Substitutions in a nanobody against a Xanthomonadales PIN domain-containing protein

The starting design is a 122-residue nanobody (VHH) that rests all three complementarity-determining regions (CDRs) on a largely helical surface of its target, a PIN domain-containing protein from Xanthomonadales. All structures and effects on binding are computed predictions, presumably reasonable but never measured. Numbering is sequential along each chain.

Target sequence: MSAQPPRIVLDSNVCLDLFAFQAPDLAPLLAALHSGAIEAVTDVECRAEWQRVLTYPQLKLDPAARERSLLDYDRWLRVLAHDADAQTVALPRCADPDDQKFLELALAANARWLLTRDHALLVLGRRTARAGLFEILTARAWVALRNLRGDTATPA

Starting design: QVQLVESGGGLVQAGASLRLSCAASGSGLDLDPNVMGWYRQAPGKQRELVAAISIFTGRTNYADSVKGRFTISRDRAKNMVYLQMNSLKPEDTAVYYCNFILDEDYDDGGSWGQGTQVTVSS

Predicted structure:
């Protein structure tokens, strides 16, 4: 066990499910974060989106839930500095340009997974996986495949 | 738009085997590298995930109620996913569906197929 934990990038909608809505079916993902079996990473641009998303009125978050979500994100996601221009050449282009930064972060961090609910990102997973970069999965798909015996923190 | 077509269901006796097939068709869909699941829904119950497979890596996982009896597999070249169901029990009676594992809260029926009925008589 010589290597750092594998890195994971969480789209804002997955962070909402984990920290704001506390979805019970994602408990194994949260346990993997808490145990250090995976390292969640972010950057300044992705964190800025997170801050904006928490203010959206359709989420109907009260101020306490918003503050808790901000604190949880900053506790469990490590902010990385990276040169996005040098690292985006190999990436597919997302049909939603607001999501391109998650692909750039995943490449720069050498992440193993990008988790999202967005179809515009999910359809790119073939190209990123075949290029040897990272997988793009829903959080539920990631949880559904996990076996905690020796590889991840999530129990079987 | 993607269409998922399940087949291979039927009426069988307890202890029998069935093999379900899931064909994905339509423009733009590629099973690789997605994660696919077999779900089942008994009358009056919620749809439940019973098996999952990563198409790219071949990694699988199963619900405890089917582990050791059911085997999920894929054929990447044919865009097919299969569920081999052995030692069937009356409790396995349900409509079986395949789908990508995409929704976090509810399955809203966006890309769901018609399903295939499996009935296991005692």
């Amino acid at each position: 066990m010589s290597a750092q934990p594998p890195r994971i990038v969480l789209d804002s909608n997955v962070c909402l499910d984990l920290f704001a809505f506390q979805a019970p079916d994602l408990a194994p993902l949260l346990a993997a974060l808490h145990s250090g079996a995976i390292e969640a990473v972010t950057d300044v641009e992705c964190r800025a989106e997170w801050q904006r998303v928490l203010t959206y009125p359709q989420l109907k978050l009260d101020p306490a839930a918003r503050e808790r979500s901000l604190l949880d994100y900053d506790r469990w996601l490590r902010v990385l500095a990276h040169d996005a221009d040098a690292q985006t050449v190999a990436l597919p282009r997302c049909a939603d340009p607001d999501d391109q930064k998650f692909l750039e972060l995943a490449l720069a961090a050498n992440a193993r997974w990008l988790l999202t609910r967005d179809h515009a990102l999910l359809v790119l997973g073939r190209r990123t996986a075949r290029a040897g970069l990272f997988e793009i999965l829903t959080a539920r798909a990631w949880v559904a495949l996990r076996n905690l015996r020796g590889d991840t923190a999530t129990p079987a | 738009q993607v269409q998922l077509v399940e087949s291979g269901g039927g009426l069988v006796q307890a202890g029998a085997s069935l093999r379900l097939s899931c064909a994905a068709s339509g423009s733009g869909l590629d099973l690789d590298p997605n994660v696919m699941g077999w779900y089942r829904q008994a009358p009056g119950k919620q749809r439940e995930l019973v098996a999952a497979i990563s198409i790219f890596t071949g990694r699988t996982n199963y619900a405890d109620s089917v582990k050791g009896r059911f085997t999920i597999s894929r054929d990447r070249a044919k865009n097919m996913v299969y569920l081999q169901m052995n030692s069937l029990k009356p409790e396995d009676t349900a409509v079986y569906y395949c789908n990508f594992i995409l929704d976090e809260d509810y399955d809203d029926g966006g890309s769901w197929g018609q399903g295939t009925q499996v009935t296991v008589s005692s």

In CDR1, D30 forms a salt bridge with target R126, P33 lies against target G125 and R126, and V35 against target A141 and L145. S54, R59 and N61 of CDR2 gather around target L145, with N61 hydrogen-bonding to the backbone of target A144 and R59 close to the like-charged target R146. In CDR3, I101 contacts target R140 and A141, and its backbone hydrogen-bonds to target T138.

(1) F56→I/D103→E ranks about level with the starting design, which remains the running best. I56 contacts target R126 and A129, where phenylalanine only grazes A129. The longer E103 gains a salt bridge with target R140 and hydrogen bonds to target T138 and the R140 backbone. It also approaches target D17, and that repulsion may offset the gains.

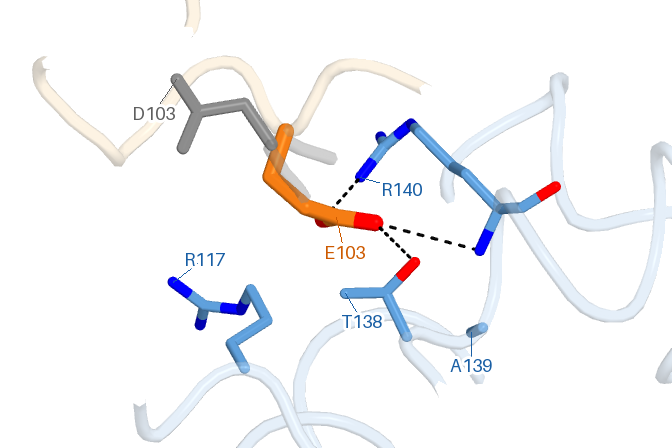
Binder D103→E beside target R117, T138 and R140, with the old side chain gray, the new one orange and target residues blue. Each close-up shows one of several predicted models, with close polar atoms joined by dashes; the text follows the consensus of the predictions, so the two can differ.

(2) S54→Q/R59→V/N61→T ranks far worse. The variant cannot be placed reliably, so its contacts are unknown. All three original residues lie against target L145, which suggests that this cluster matters without singling out one member.

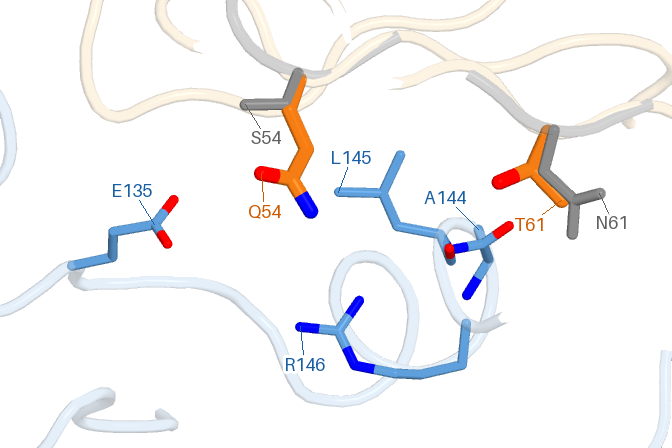
Binder N61→T and S54→Q, laid onto the earlier pose, with target E135, A144, L145 and R146.

(3) D32→G/F56→Y is predicted to bind more tightly and becomes the running best. Whereas D32 only brushes target R126, G32 forms a backbone-to-backbone hydrogen bond with it, perhaps allowed by glycine's flexibility. Y56 settles against target A129 and R130. Binder D30 gains a salt bridge with target R130, N34 a hydrogen bond to target E135, and V35 contact with target L137, although S54 leaves target L145. Either substitution could be responsible.

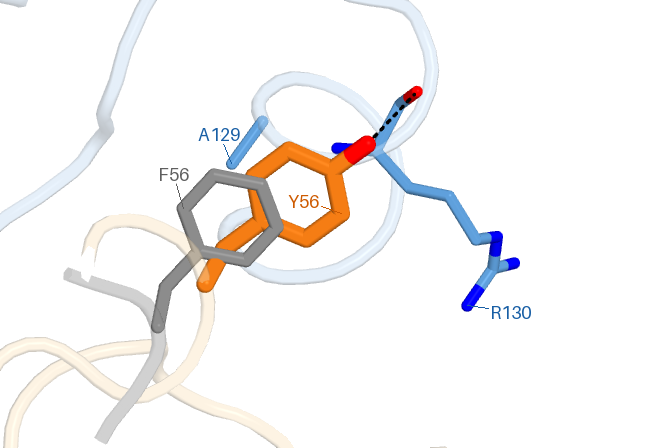
Binder F56→Y with target A129 and R130.

(4) L102→G/D103→Y/D105→E ranks higher and is carried forward. D103, by now paired with target R117 but close to the acidic target D17, gives way to a tyrosine that hydrogen-bonds to target H119 and lies against it and L122. A neutral ring plausibly suits this partly nonpolar patch. G102 gives up leucine's packing against target T138, and E105 only skims target R140. Binder I101 and D108 gain contact with target A144 and H119, respectively.

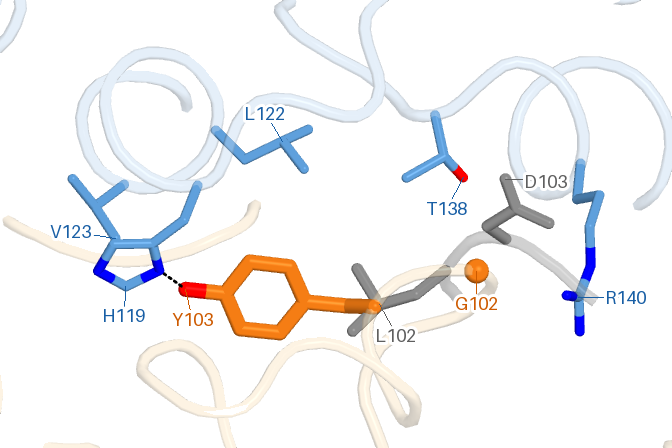
Binder D103→Y and L102→G with target H119, L122, T138 and R140, the old binder laid onto the new pose.

(5) Y56→E/R59→V/G102→D ranks lower than the running best, variant 4. E56 forms salt bridges with target R126 and R130, and D102 hydrogen-bonds to target T138. However, V59 lacks arginine's hydrogen bond to the target L145 backbone, V35 leaves target A141, and I101 loses its backbone bond to T138. These losses may outweigh the new polar contacts.

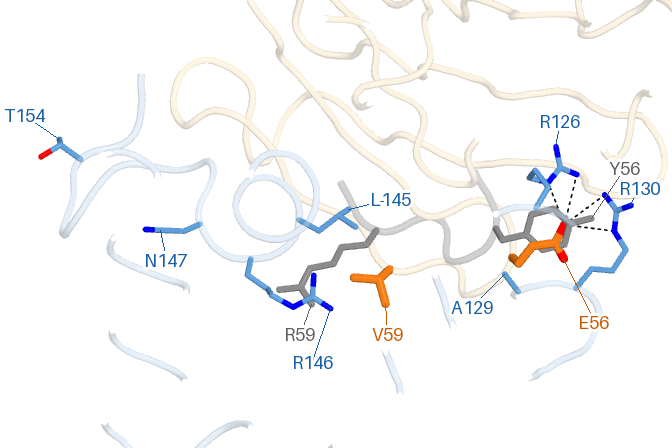
Binder Y56→E and R59→V with target R126, R130, L145 and R146.

(6) P33→L/Y103→F is expected to hurt binding. L33 loses proline's backbone hydrogen bond to target R126 and finds no stable partner. F103 still lies against target H119 and L122 but, lacking the hydroxyl, makes no hydrogen bond. The bond from binder N34 to target E135 also disappears, so the cost may be spread over several sites.

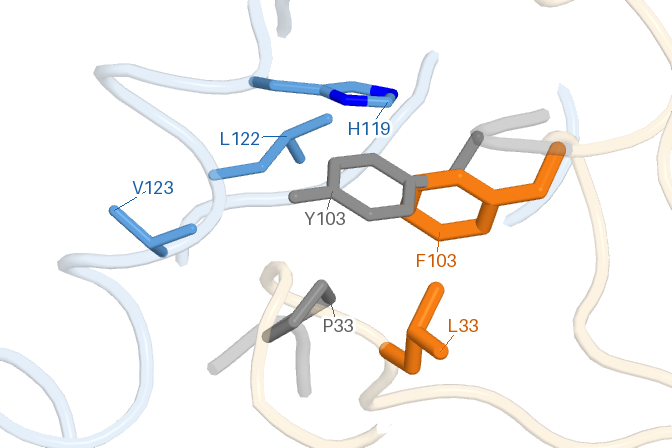
Binder Y103→F and P33→L with target H119, L122 and V123.

(7) Y103→F/G110→D ranks worse. Again the ring keeps its packing and loses the hydrogen bond to target H119, while position 110 has no lasting contact as either residue. Binder N34 loses target E135, and D108 loses target H119. The hydroxyl seems useful in this pose, though an effect of D110 on loop shape cannot be excluded.

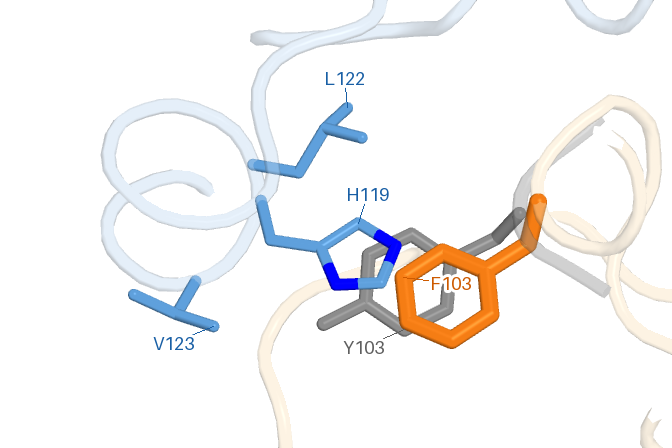
Binder Y103→F with target H119, L122 and V123.

(8) Weaker binding is predicted for L31→Y/Y103→H/E104→V. Y31 gains packing against target V123, but the smaller H103 scarcely reaches target H119, and V104 removes a salt bridge with target R140. The pose shifts, and binder P33 and N34 lose their hydrogen bonds to target R126 and E135. The added packing apparently fails to compensate.

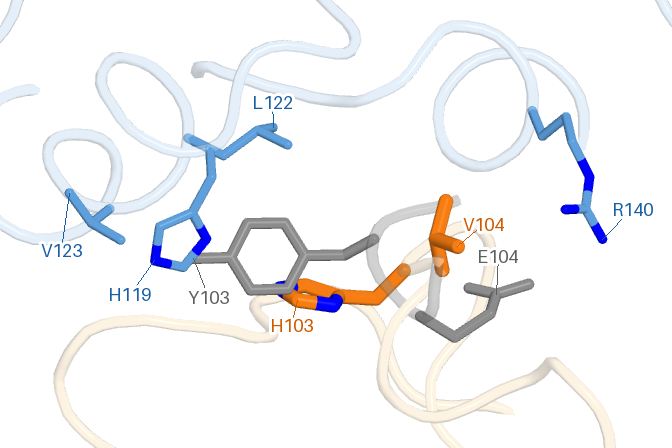
Binder Y103→H and E104→V with target H119, L122 and R140.

(9) D30→S/A52→Y/Y56→F ranks far lower and yields no dependable pose. Serine cannot keep the salt bridge from D30 to target R130, and F56 removes a hydroxyl from the ring beside target A129 and R130. A52 sits at the edge of target A144 and L145, where a tyrosine may not fit.

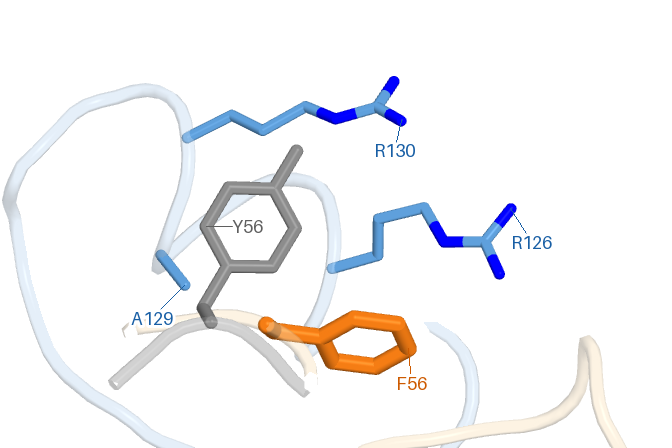
Binder Y56→F with target R126, A129 and R130.

(10) A52→W/N61→D is predicted to bind far more weakly, and its placement is uncertain. Position 52 again receives a bulky ring, while aspartate lacks the amide with which N61 can donate a hydrogen bond to the target A144 backbone. Crowding, a charge beside the nonpolar target L145, or both could explain the result.

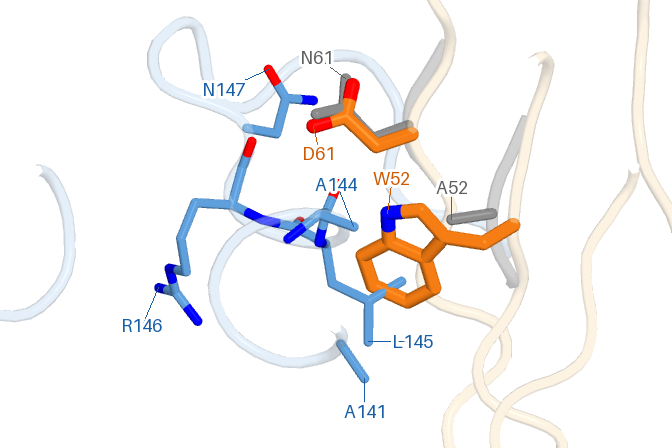
Binder N61→D and A52→W, laid onto the earlier pose, with target A141, A144 and L145.

(11) G32→H/R59→Y/Y103→L ranks far worse. H32 retains a backbone hydrogen bond to target R126 but loses the one glycine also makes to target V123. Y59 contacts target L145 and R146 without arginine's hydrogen bond, and I101 loses its bond to target T138. L103 makes no persistent contact, suggesting that hydrophobicity alone does not replace an aromatic ring against target H119.

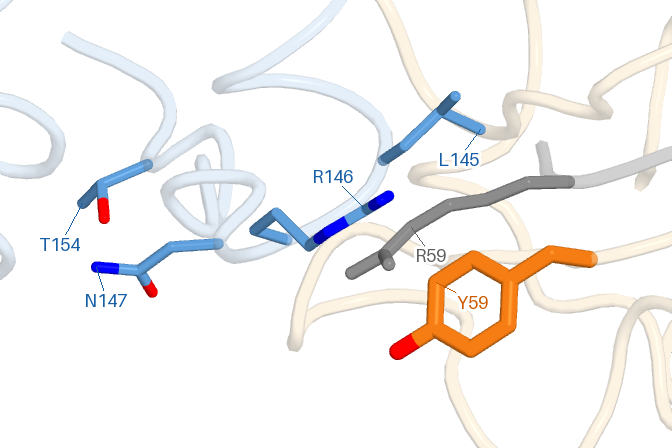
Binder R59→Y with target L145, R146 and N147.

(12) Y56→G/N61→L/G102→A is expected to hurt greatly, and no trustworthy pose emerges. Glycine removes the ring that covers target A129 and R130, leucine has no side-chain hydrogen bond to offer target A144, and A102 adds a methyl group. This is consistent with a role for N61, although the companion substitutions confound it.

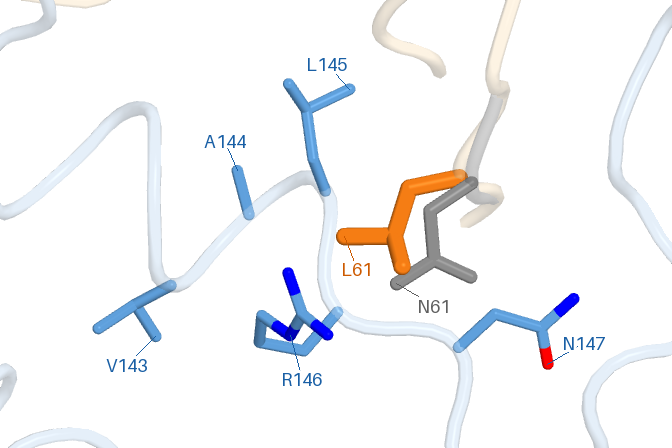
Binder N61→L, laid onto the earlier pose, with target A144, L145 and R146.

(13) With P33→D/N34→D/G58→H, the design ranks lower. The pose shifts, D33 lies against target A129 and E135 instead of bonding to target R126, and D34 loses asparagine's hydrogen bond to E135. H58, like the glycine, has no regular contact. Repulsion between the more acidic CDR1 and target E135 is a likely contributor.

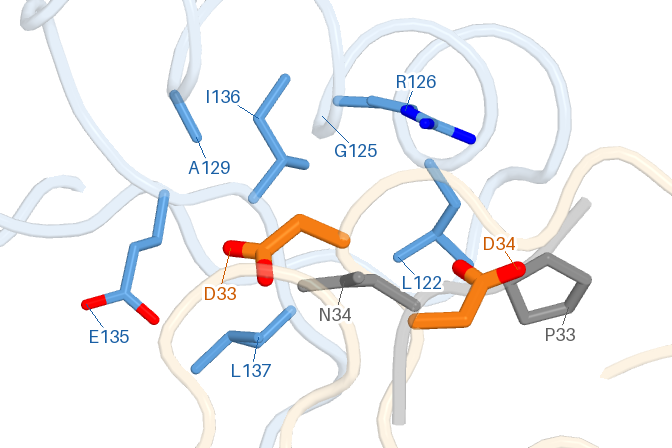
Binder P33→D and N34→D with target L122, R126, A129 and E135, the old binder laid onto the new pose.

(14) R59→A/G102→D/Y106→R is predicted to bind more weakly. D102 hydrogen-bonds to target T138 and R106 to target H119, but A59 hardly reaches target L145. As in variant 5, V35 leaves target A141 and I101 loses its bond to T138. Both variants pair D102 with a shortened residue 59, so the two effects remain entangled.

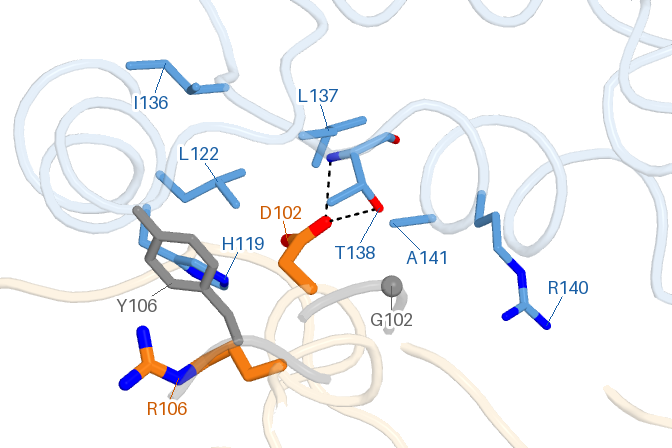
Binder G102→D and Y106→R with target H119, L122, L137 and T138.

(15) R59→S/G102→W ranks far lower. W102 spreads over target H119, L122 and V123, while S59 contacts target L148 in place of L145 and R146. In the shifted pose, V35 leaves target A141, N61 leaves L145, and I101 loses its bond to target T138. The large ring may be accommodated at the expense of these contacts.

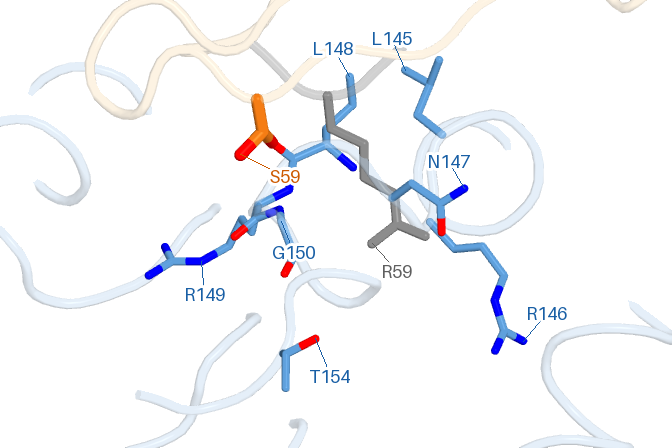
Binder R59→S with target L145, R146 and L148.

(16) N34→R/G109→N ranks worse, leaving variant 4 as the running best. Although arginine could in principle pair with target E135, R34 makes no stable contact and forfeits asparagine's hydrogen bond. Position 109 has no stable contact before or after. The pose shifts, and binder D30 gains a salt bridge with target R126 as P33 loses its bond to that residue.

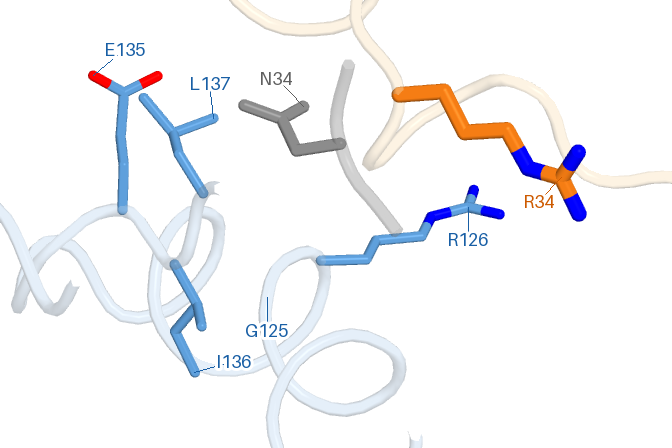
Binder N34→R with target R126, E135 and I136.

(17) P33→L/Y103→F/G109→P is predicted to bind more tightly and becomes the running best. It differs from the lower-ranking variant 6 only by P109, so proline makes the difference in this background. P109 has no sustained target contact and may act by restricting the shape of CDR3. The pose shifts: F103 lies against target H119 and T138, L33 grazes H119, and the binder L31 backbone hydrogen-bonds to it. N34 trades target E135 for the target I136 backbone, and Y56 moves from target A129 and R130 to G125.

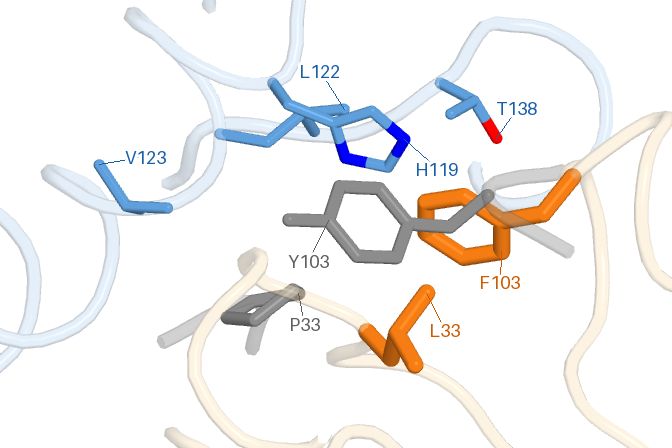
Binder Y103→F and P33→L with target H119, L122 and T138.

(18) S54→R/I101→D ranks far worse than variant 17. R54 gains a salt bridge with target E135 and packing against target L145, while D101 sits against target A141 instead of A144. The pose shifts, breaking hydrogen bonds from N61 to target A144 and from E105 to target H119. A carboxylate probably suits this alanine surface poorly, though the bulk of R54 may also contribute.

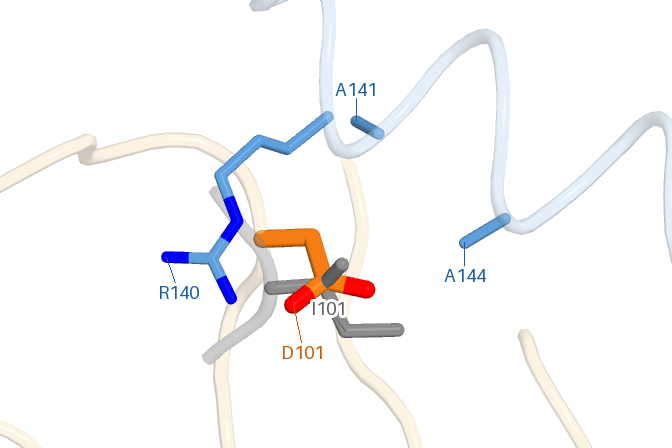
Binder I101→D with target R140, A141 and A144.

The overall best is variant 17, which carries D32→G/P33→L/F56→Y/L102→G/D103→F/D105→E/G109→P. It ranks far better than the starting design, and its interface is predicted with confidence.

Final design: QVQLVESGGGLVQAGASLRLSCAASGSGLDLGLNVMGWYRQAPGKQRELVAAISIYTGRTNYADSVKGRFTISRDRAKNMVYLQMNSLKPEDTAVYYCNFIGFEEYDDPGSWGQGTQVTVSS

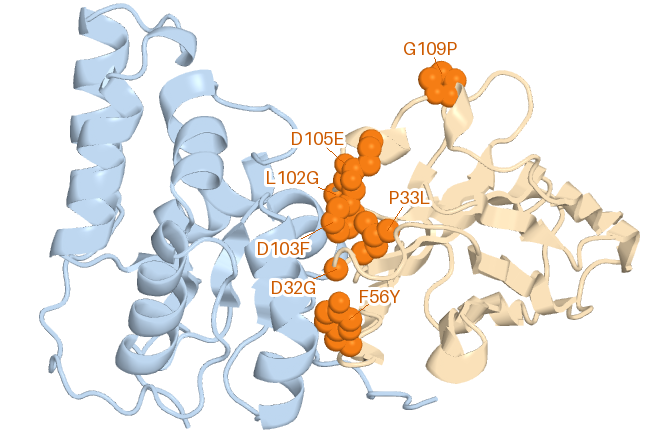
The final complex, with the target pale blue, the binder pale orange and side chains that differ from the start as orange spheres.

For this target, the predictions favor nonpolar V35 and I101 against the target helix bearing A141, A144 and L145, with the N61 amide bonding to its backbone. They favor aromatic residues at binder position 103, against target H119, and at 56, against target G125 and R126. Tyrosine serves at 103 in the earlier pose, whereas phenylalanine ranks higher only in the variant with P109. The favored loops also carry G32 and G102. Polar contacts complete the interface: N34 to the target I136 backbone, R59 to target E135, D107 to target R140, and E105 and the L31 backbone to target H119.

The predictions disfavor replacing binder N34, R59 or N61, placing large rings at 52, enlarging 54 or G102, and putting acids at 33 or 101. Each of these changes comes with others, so the individual assignments are inferences. More generally, new salt bridges and hydrogen bonds are not expected to help when they cost established contacts along the target's A141–L145 helix.